# Nanobody design review: a Runella MmcQ/YjbR family DNA-binding protein

The starting design is a 126-residue nanobody that sets all three CDRs against the helices and adjoining loops of its target, an MmcQ/YjbR family DNA-binding protein from Runella.

Target sequence: MIDVEQAYTILSGVPTAVEVPHFDKPAYKIRGKIFATFNIENKWVTIKLTPEQQTIWCEDPSFYPVPNKWGQYGWTHVDLNRVKKAAFIGAIETACHNIINKEPNRKRK

Starting nanobody: QVQLVESGGGLVQPGGSLRLSCAASGFSFSDGGALFMGWFRQAPGQGLEAVAAIFSRLGTTYYADSVKGRFTISRDNSKNTLYLQMNSLRAEDTAVYYCAALLFHDDPSRGVQRYWGQGTLVTVSS

Predicted structure:
Amino acid sequence: MIDVEQAYTILSGVPTAVEVPHFDKPAYKIRGKIFATFNIENKWVTIKLTPEQQTIWCEDPSFYPVPNKWGQYGWTHVDLNRVKKAAFIGAIETACHNIINKEPNRKRK
Amino acid sequence: QVQLVESGGGLVQPGGSLRLSCAASGFSFSDGGALFMGWFRQAPGQGLEAVAAIFSRLGTTYYADSVKGRFTISRDNSKNTLYLQMNSLRAEDTAVYYCAALLFHDDPSRGVQRYWGQGTLVTVSS
């Protein structure tokens, strides 16, 4: 379980993270790309994973795809009421890693 | 108690090299309690700038664009020490360099906290 203050401290604490407005909720960018948004009201953080990563992470019920086309692109909700500390930290690093170390064009599939 | 102690700063000519060290105590790099460890710097009259960081789970490294290719962050878990190798130093690198760690404590009353060292001065001048 991650409370709202802890989630904020972690997200804003990522090196060079910039908080920006995204509609009515904070989003967090590194190198000009959003890696997470924070929905305080619903107590979830939404992270950008690859679809392949999303499949693996969603084996933990604390993680589930966004229920629209963005979920198909790998955007994933993290339920702050259920997620364990280690899983949350690991997921945030995974989203940041994808931005910092952009992979070459994937072959597919 | 958590402590971070920097060393290795000093005066160096442009083009020279320095290696900063940050000895950590009160937590272990191996225990996975840190989200990241990193180096920040503050030049006179400027704000704080993230220079390089290393994340705990995958070992992802981040470098500011101004130092890419010149600086290398590393850690030695057996010595509980973080390093910053600084090569091809420029006058613009003159700053106080701080080691930092963001820790996620198991104790709910401590929660998530950032810790700082006291800083080490690096001066790059002829």

The structures and binding effects described here may be plausible, but all are computed and none is measured. Residues are numbered sequentially along each chain, without an antibody numbering scheme.

In CDR1, L35 rests on target I89, and F36 on target G13 and P15. CDR2 runs along the target helix bearing E93, H97 and I100. In CDR3, F104 and V112 cover a patch that includes target Q6 and I10. Each trial applies one or more swaps to the current lead, the best design up to that point, and is judged against it.

## Trial 1: L35R

L35R sharply decreases predicted affinity. Leucine at this CDR1 position lies against target I89, whereas the arginine variant cannot be placed reliably on the target. A long, charged side chain probably suits this nonpolar spot poorly.

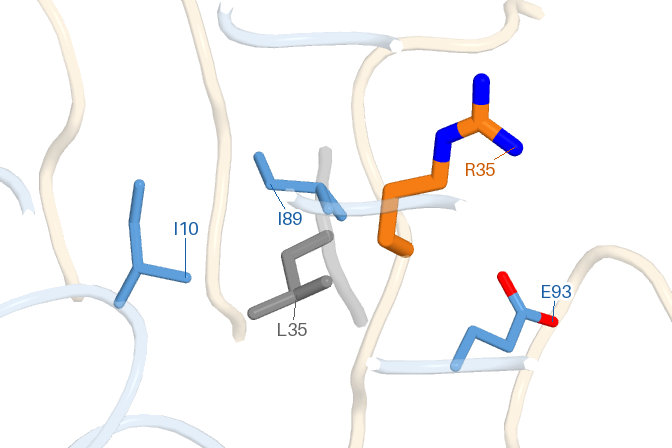
L35R near target I10, I89 and E93, with the old side chain in gray, the new one in orange and target residues in blue. Only one of the repeated predictions is pictured each time, with dashes for its possible hydrogen bonds; only those that persist from model to model count as bonds in the text.

## Trial 2: R114K

With R114K, predicted binding is improved, and the variant becomes the current lead. The CDR3 arginine hydrogen-bonds to the backbone of target G13, which lysine only grazes. Binder Y62 also loses its contact with target I100. These losses do not explain the gain.

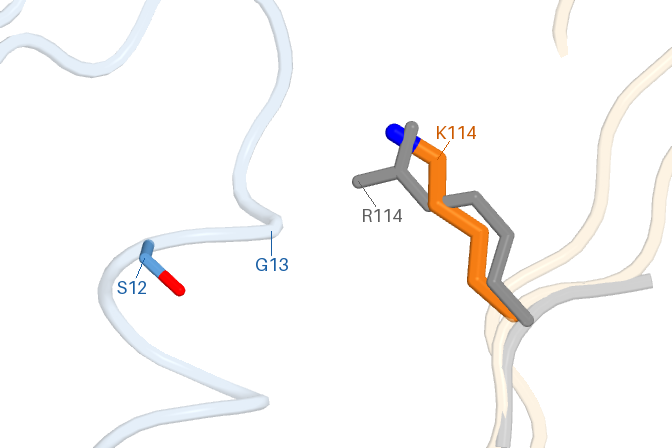
R114K beside target S12 and G13.

## Trial 3: V112I

V112I greatly reduces predicted binding. Both side chains sit on target Q6, T9 and I10, but elsewhere in CDR3 two of the current lead's links to target K85 disappear: a hydrogen bond from the F104 backbone and a salt bridge from D106. The extra carbon may nudge the loop out of position.

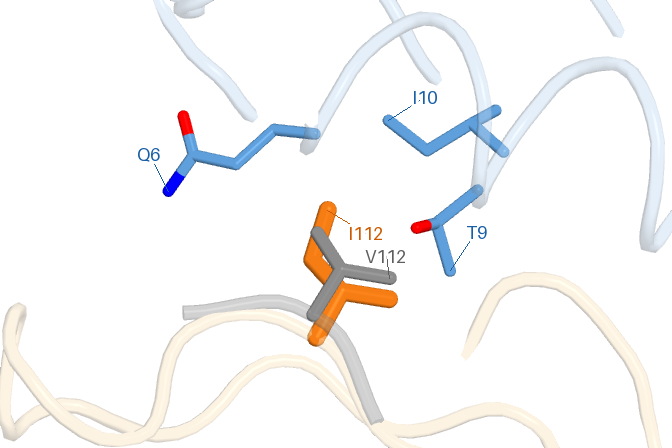
V112I with target Q6, T9 and I10.

## Trial 4: F36I/T60S

For F36I/T60S, predicted affinity decreases steeply. In the current lead, F36 covers target G13 and P15, while T60 hydrogen-bonds to target E93 and H97 and also meets I100. The variant has no dependable pose. Serine keeps the hydroxyl but lacks a methyl group, and isoleucine gives up the flat ring, so either loss could matter.

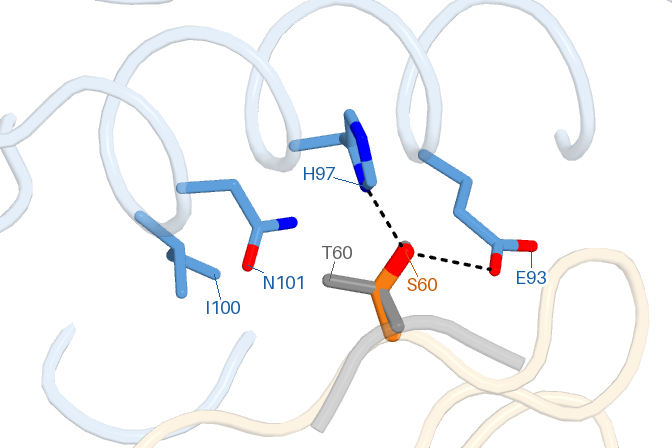
T60S among target E93, H97, I100 and N101.

## Trial 5: G33N/F36Y

G33N/F36Y increases predicted affinity, and both CDR1 swaps join K114 in the current lead. Y36 keeps a ring against target P15 and adds a hydrogen bond to the backbone of target G13. N33 brushes target K85 and I89, where glycine has no lasting contact. Binder L102 gains target I10, while F55 loses target V14 and F104 its backbone bond to target K85. The tyrosine's new bond is a plausible cause, though neither swap is tested alone.

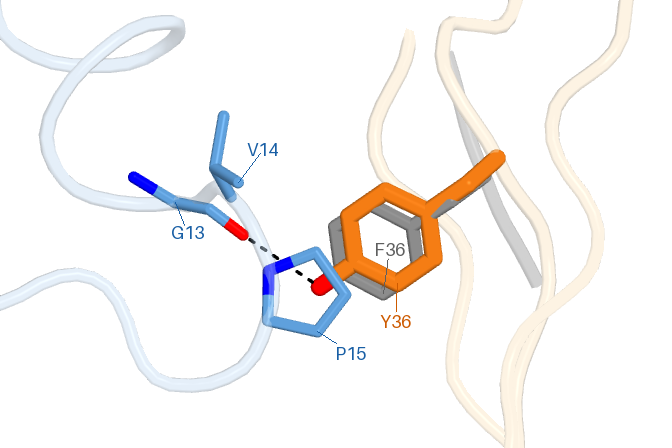
F36Y alongside target G13, V14 and P15.

## Trial 6: F55L/Y62D

After F55L/Y62D, predicted binding is much reduced. The swaps remove two CDR2 rings, F55 from target P15 and E93 and Y62 from target T16 and R31, and no convincing complex results. Aspartate could in principle pair with R31, but the lost aromatic surface may outweigh any such attraction.

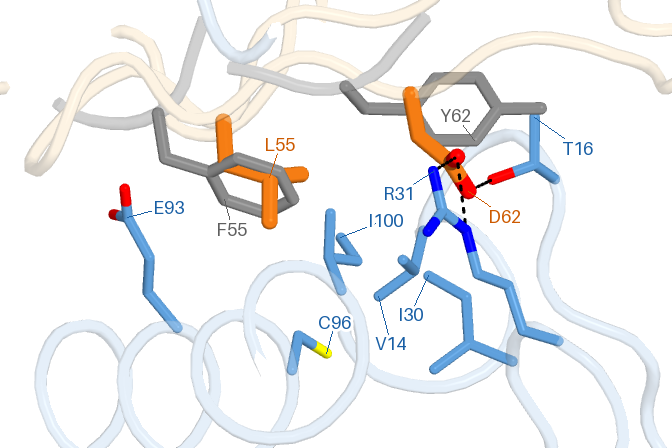
F55L and Y62D with target residues including V14, T16, R31, E93 and I100.

## Trial 7: F104S

F104S brings a large decrease in predicted affinity. The CDR3 phenylalanine nestles among target I2, Q6, I10, K85 and I89, while serine only skims the last two. Binder F55 regains target V14, but that does not compensate. A small polar side chain probably leaves this largely hydrophobic site underfilled.

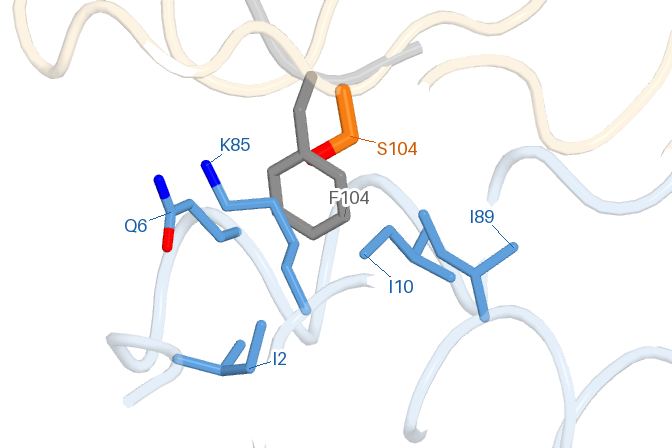
F104S amid target I2, Q6, I10, K85 and I89.

## Trial 8: T60V

T60V reduces predicted binding by a wide margin. Valine nearly matches threonine in shape but has no hydroxyl for the side-chain hydrogen bonds to target E93 and H97, and the variant's placement is uncertain. This suggests that CDR2 needs polar bonding here as well as a steric fit.

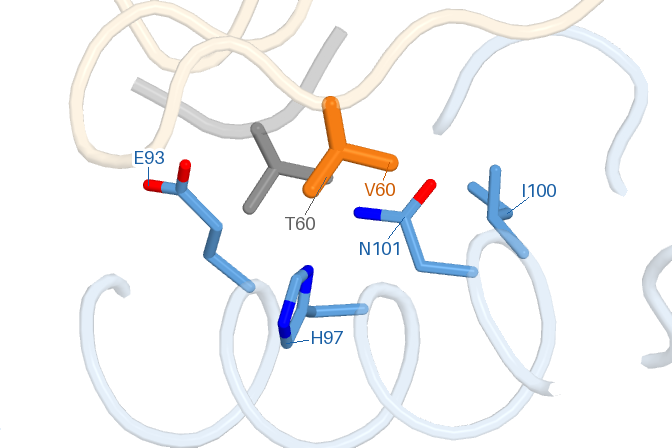
T60V next to target E93, H97, I100 and N101.

## Trial 9: L58G/V112I

With L58G/V112I, predicted affinity decreases markedly. In CDR2, L58 leans on target E93 and H97 and bonds to E93 through its backbone; in CDR3, V112 meets target Q6, T9 and I10. No reliable pose emerges for the variant. Glycine removes packing surface and may loosen CDR2, but V112I is already costly alone, so the effect of L58G is unknown.

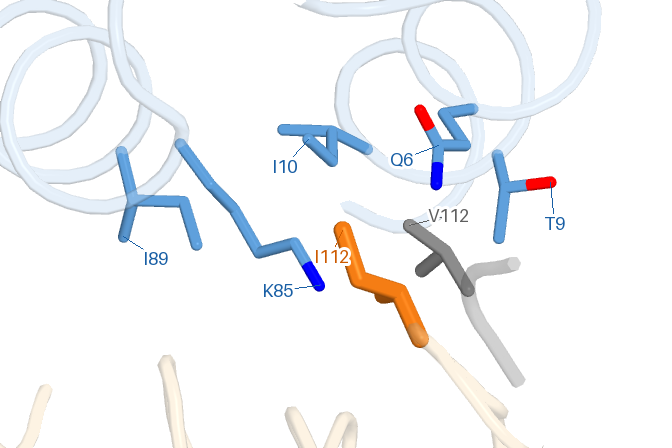
V112I with target Q6, T9, I10, K85 and I89.

## Trial 10: L35I/F104E

L35I/F104E leaves predicted binding heavily reduced. Binder L35 and F104 both contact target I89, and with the two replaced the nanobody has no well-defined position. A charge among the target isoleucines around F104 is a likely problem, although the altered branching at position 35 could contribute.

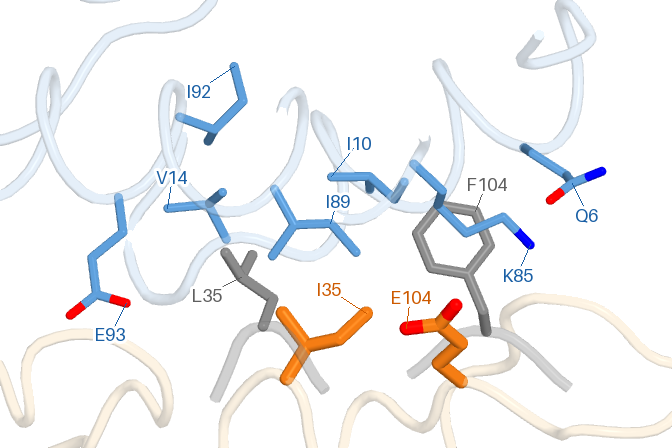
L35I and F104E near target residues including I10, K85, I89 and E93.

## Trial 11: A53Y/F104E

A53Y/F104E strongly decreases predicted affinity. In CDR2, Y53 keeps alanine's contact with target P15 and adds a hydrogen bond to its backbone. E104 forms a salt bridge with target K85 but gives up I2, Q6, I10 and I89.

Other contacts shift too: binder F40 reaches target P15, F55 trades P15 for target C96, and Y36 loses its bond to target G13. The new polar links apparently cannot repay the lost contacts, though the swaps' effects cannot be separated.

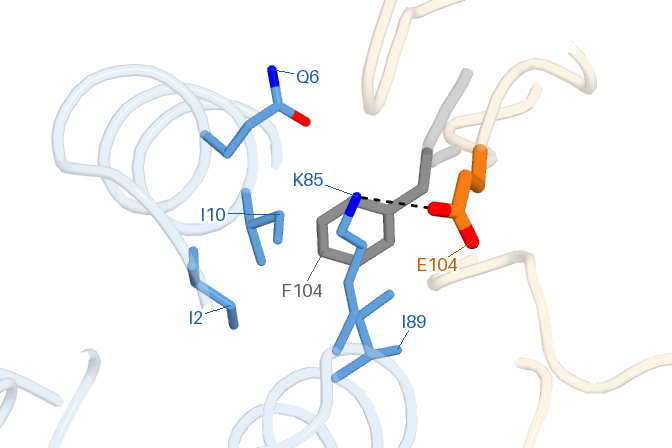
F104E surrounded by target I2, Q6, I10, K85 and I89.

## Trial 12: N33Q/F55Y

Under N33Q/F55Y, predicted binding is sharply reduced. Binder N33 only lightly meets target K85 and I89, whereas F55 presses on target P15 and E93. The variant yields no trustworthy pose. There may be no room for a hydroxyl on that ring, but the longer glutamine cannot be ruled out.

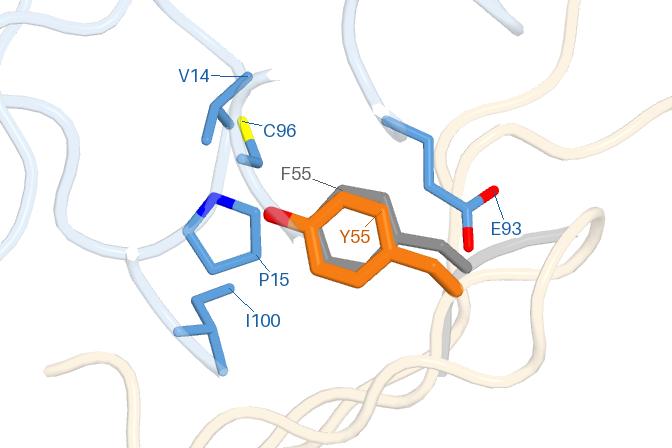
F55Y with target V14, P15, E93, C96 and I100.

## Trial 13: Y36L/G59A

Y36L/G59A causes a steep decrease in predicted affinity. Leucine cannot reproduce the tyrosine's hydrogen bond to target G13 or its flat face against P15. Alanine may strain CDR2 where the G59 backbone bonds to target E93. Both explanations are tentative, since the variant cannot be positioned with confidence.

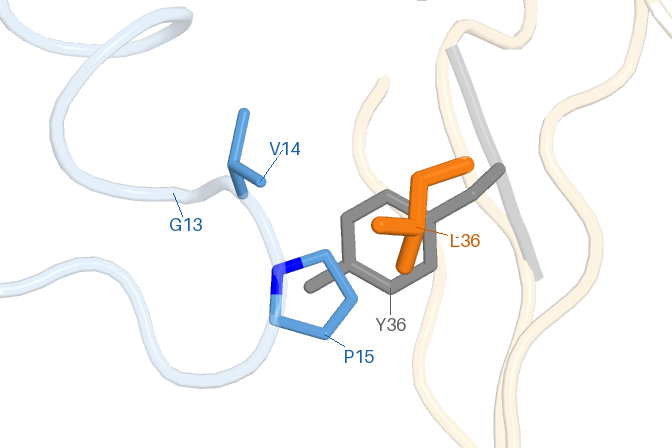
Y36L laid onto the earlier design's pose, beside target G13, V14 and P15.

## Trial 14: G32F/T61F

For G32F/T61F, predicted binding is greatly reduced. In CDR1, F32 loses glycine's faint contact with target A86 and I89; in CDR2, F61 grazes target I100 just as threonine does. Binder A50 and F55 gain some packing, but G59 and T60 lose their hydrogen bonds to target E93. One or both bulky rings may shift how CDR2 sits.

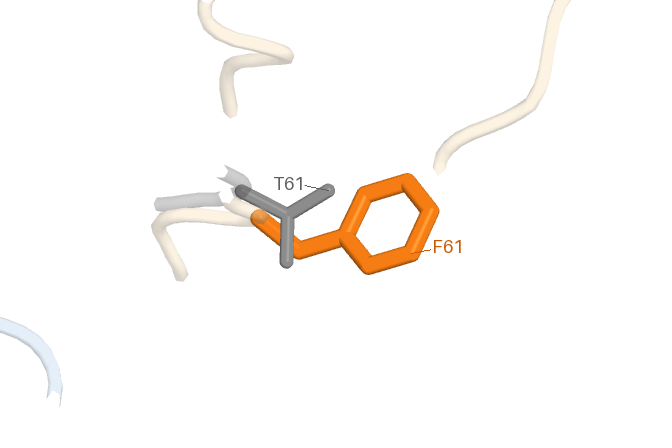
T61F, with no target residue close enough to be drawn.

## Trial 15: F55V

F55V decreases predicted affinity substantially. The phenylalanine spans target P15 and E93, linking a loop to a helix, and the valine variant has no settled pose. Valine is probably too short to bridge them. As a single swap, this shows that position 55 matters in its own right.

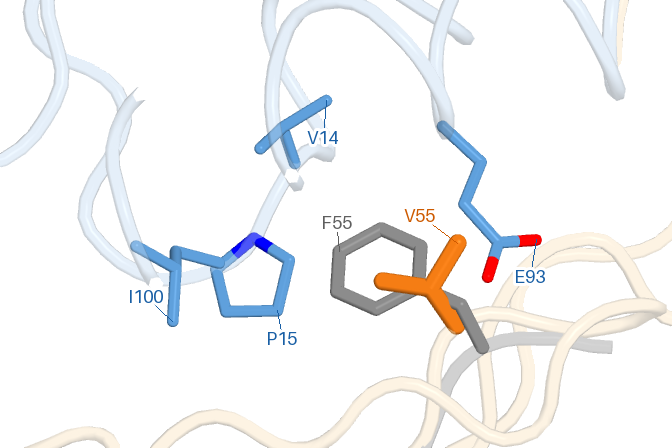
F55V overlaid on the earlier design's pose, with target V14, P15, E93 and I100.

## Trial 16: N33S/L58I

With N33S/L58I, predicted binding is severely reduced. The current lead has N33 at the edge of target K85 and I89 and L58 against target E93 and H97; the variant's arrangement is unresolved. Isoleucine branches closer to the backbone and might disturb the bonding to E93, although serine's share is unknown.

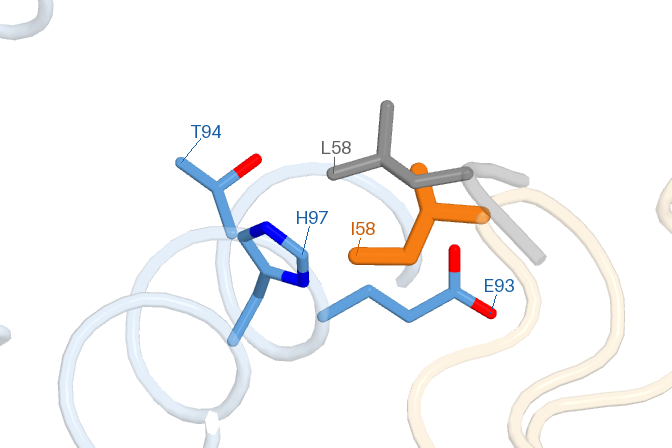
L58I beside target E93, T94 and H97.

## Trial 17: N33Y/Y36I

N33Y/Y36I produces a large decrease in predicted affinity. Y33 finds no stable partner in place of asparagine's light contacts. I36 rests on target V14 and P15 but lacks the hydrogen bond to G13, and contact with target I10 passes from binder L102 to L35. Losing the ring at position 36 may be responsible, consistent with trials 4 and 13, though each includes a second swap.

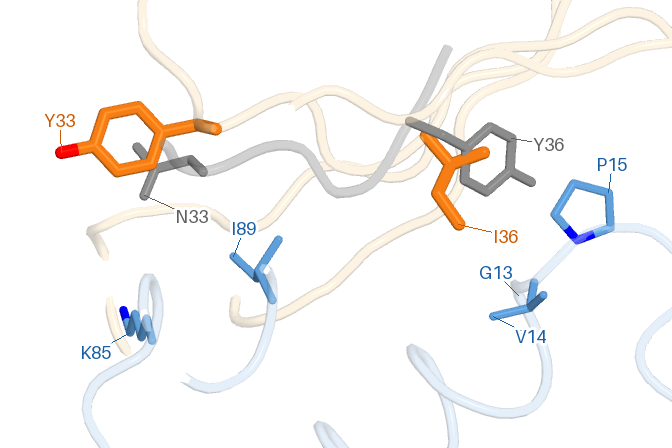
N33Y and Y36I with target G13, V14, P15, K85 and I89.

## Trial 18: T61I/K114R

T61I/K114R improves predicted binding, and both swaps enter the current lead. Like threonine, I61 only brushes target I100, while the restored R114 lightly touches target S12 and G13. Binder F104 recovers its backbone bond to target K85, and L35 loses target I89. Since lysine is preferred in trial 2, I61 may supply the gain, but the background has changed and the contacts offer no clear explanation.

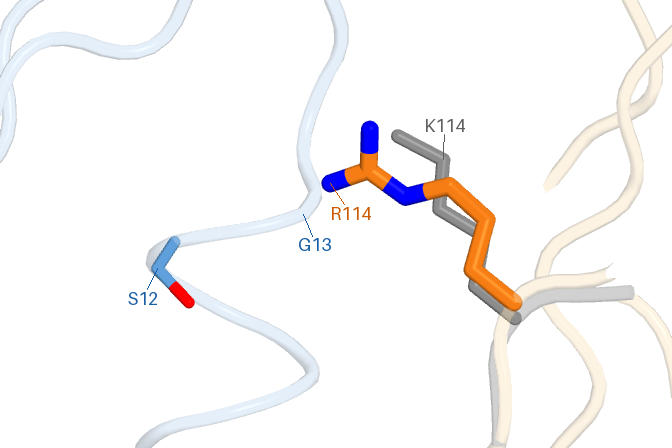
K114R near target S12 and G13.

## The best design

The trial 18 variant is the best overall, with predicted binding greatly improved over the start. Its net swaps are G33N/F36Y/T61I, as position 114 returns to arginine.

Final nanobody: QVQLVESGGGLVQPGGSLRLSCAASGFSFSDGNALYMGWFRQAPGQGLEAVAAIFSRLGTIYYADSVKGRFTISRDNSKNTLYLQMNSLRAEDTAVYYCAALLFHDDPSRGVQRYWGQGTLVTVSS

Its interface is predicted with confidence. Target K85 makes hydrogen bonds with binder N33 and the F104 backbone, plus a salt bridge with D106. Target E93 engages the binder backbone from R57 through T60. Target R31 pairs with framework D65, although the like charge of binder K68 remains close.

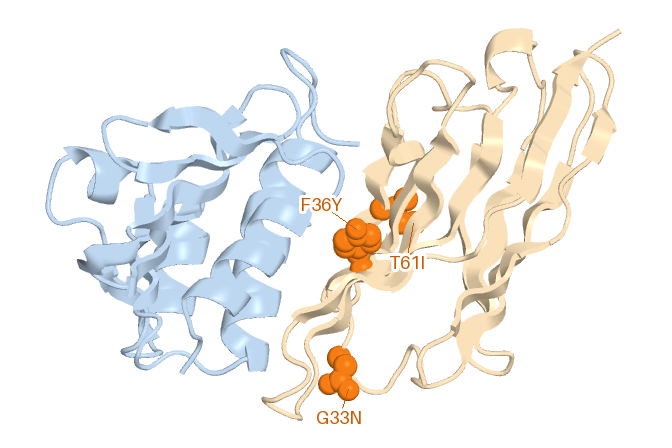
The whole final complex, with the target in pale blue, the binder in pale orange and side chains that differ from the start as orange spheres.

## What this target wants from a binder

The predictions favor close-fitting hydrophobic side chains alongside polar bonds to target E93 and K85. Single swaps give the firmest guidance: binder F104 to fill the site around target I2, I10 and I89; F55 to span target P15 and E93; T60 to offer a hydroxyl to target E93 and H97; and a compact V112 against target Q6, T9 and I10.

Paired swaps more tentatively favor tyrosine at binder position 36, with its ring on target P15 and a hydrogen bond to the G13 backbone. They also support keeping binder N33, L58, G59, I61 and Y62.

The predictions argue against arginine at binder position 35, small polar or acidic residues at 104, aliphatic replacements at 36 or 55, and phenylalanines at 32 and 61 together. Even conservative swaps such as T60V and V112I carry a large predicted cost, so any new contact is best weighed against what the rest of the interface loses.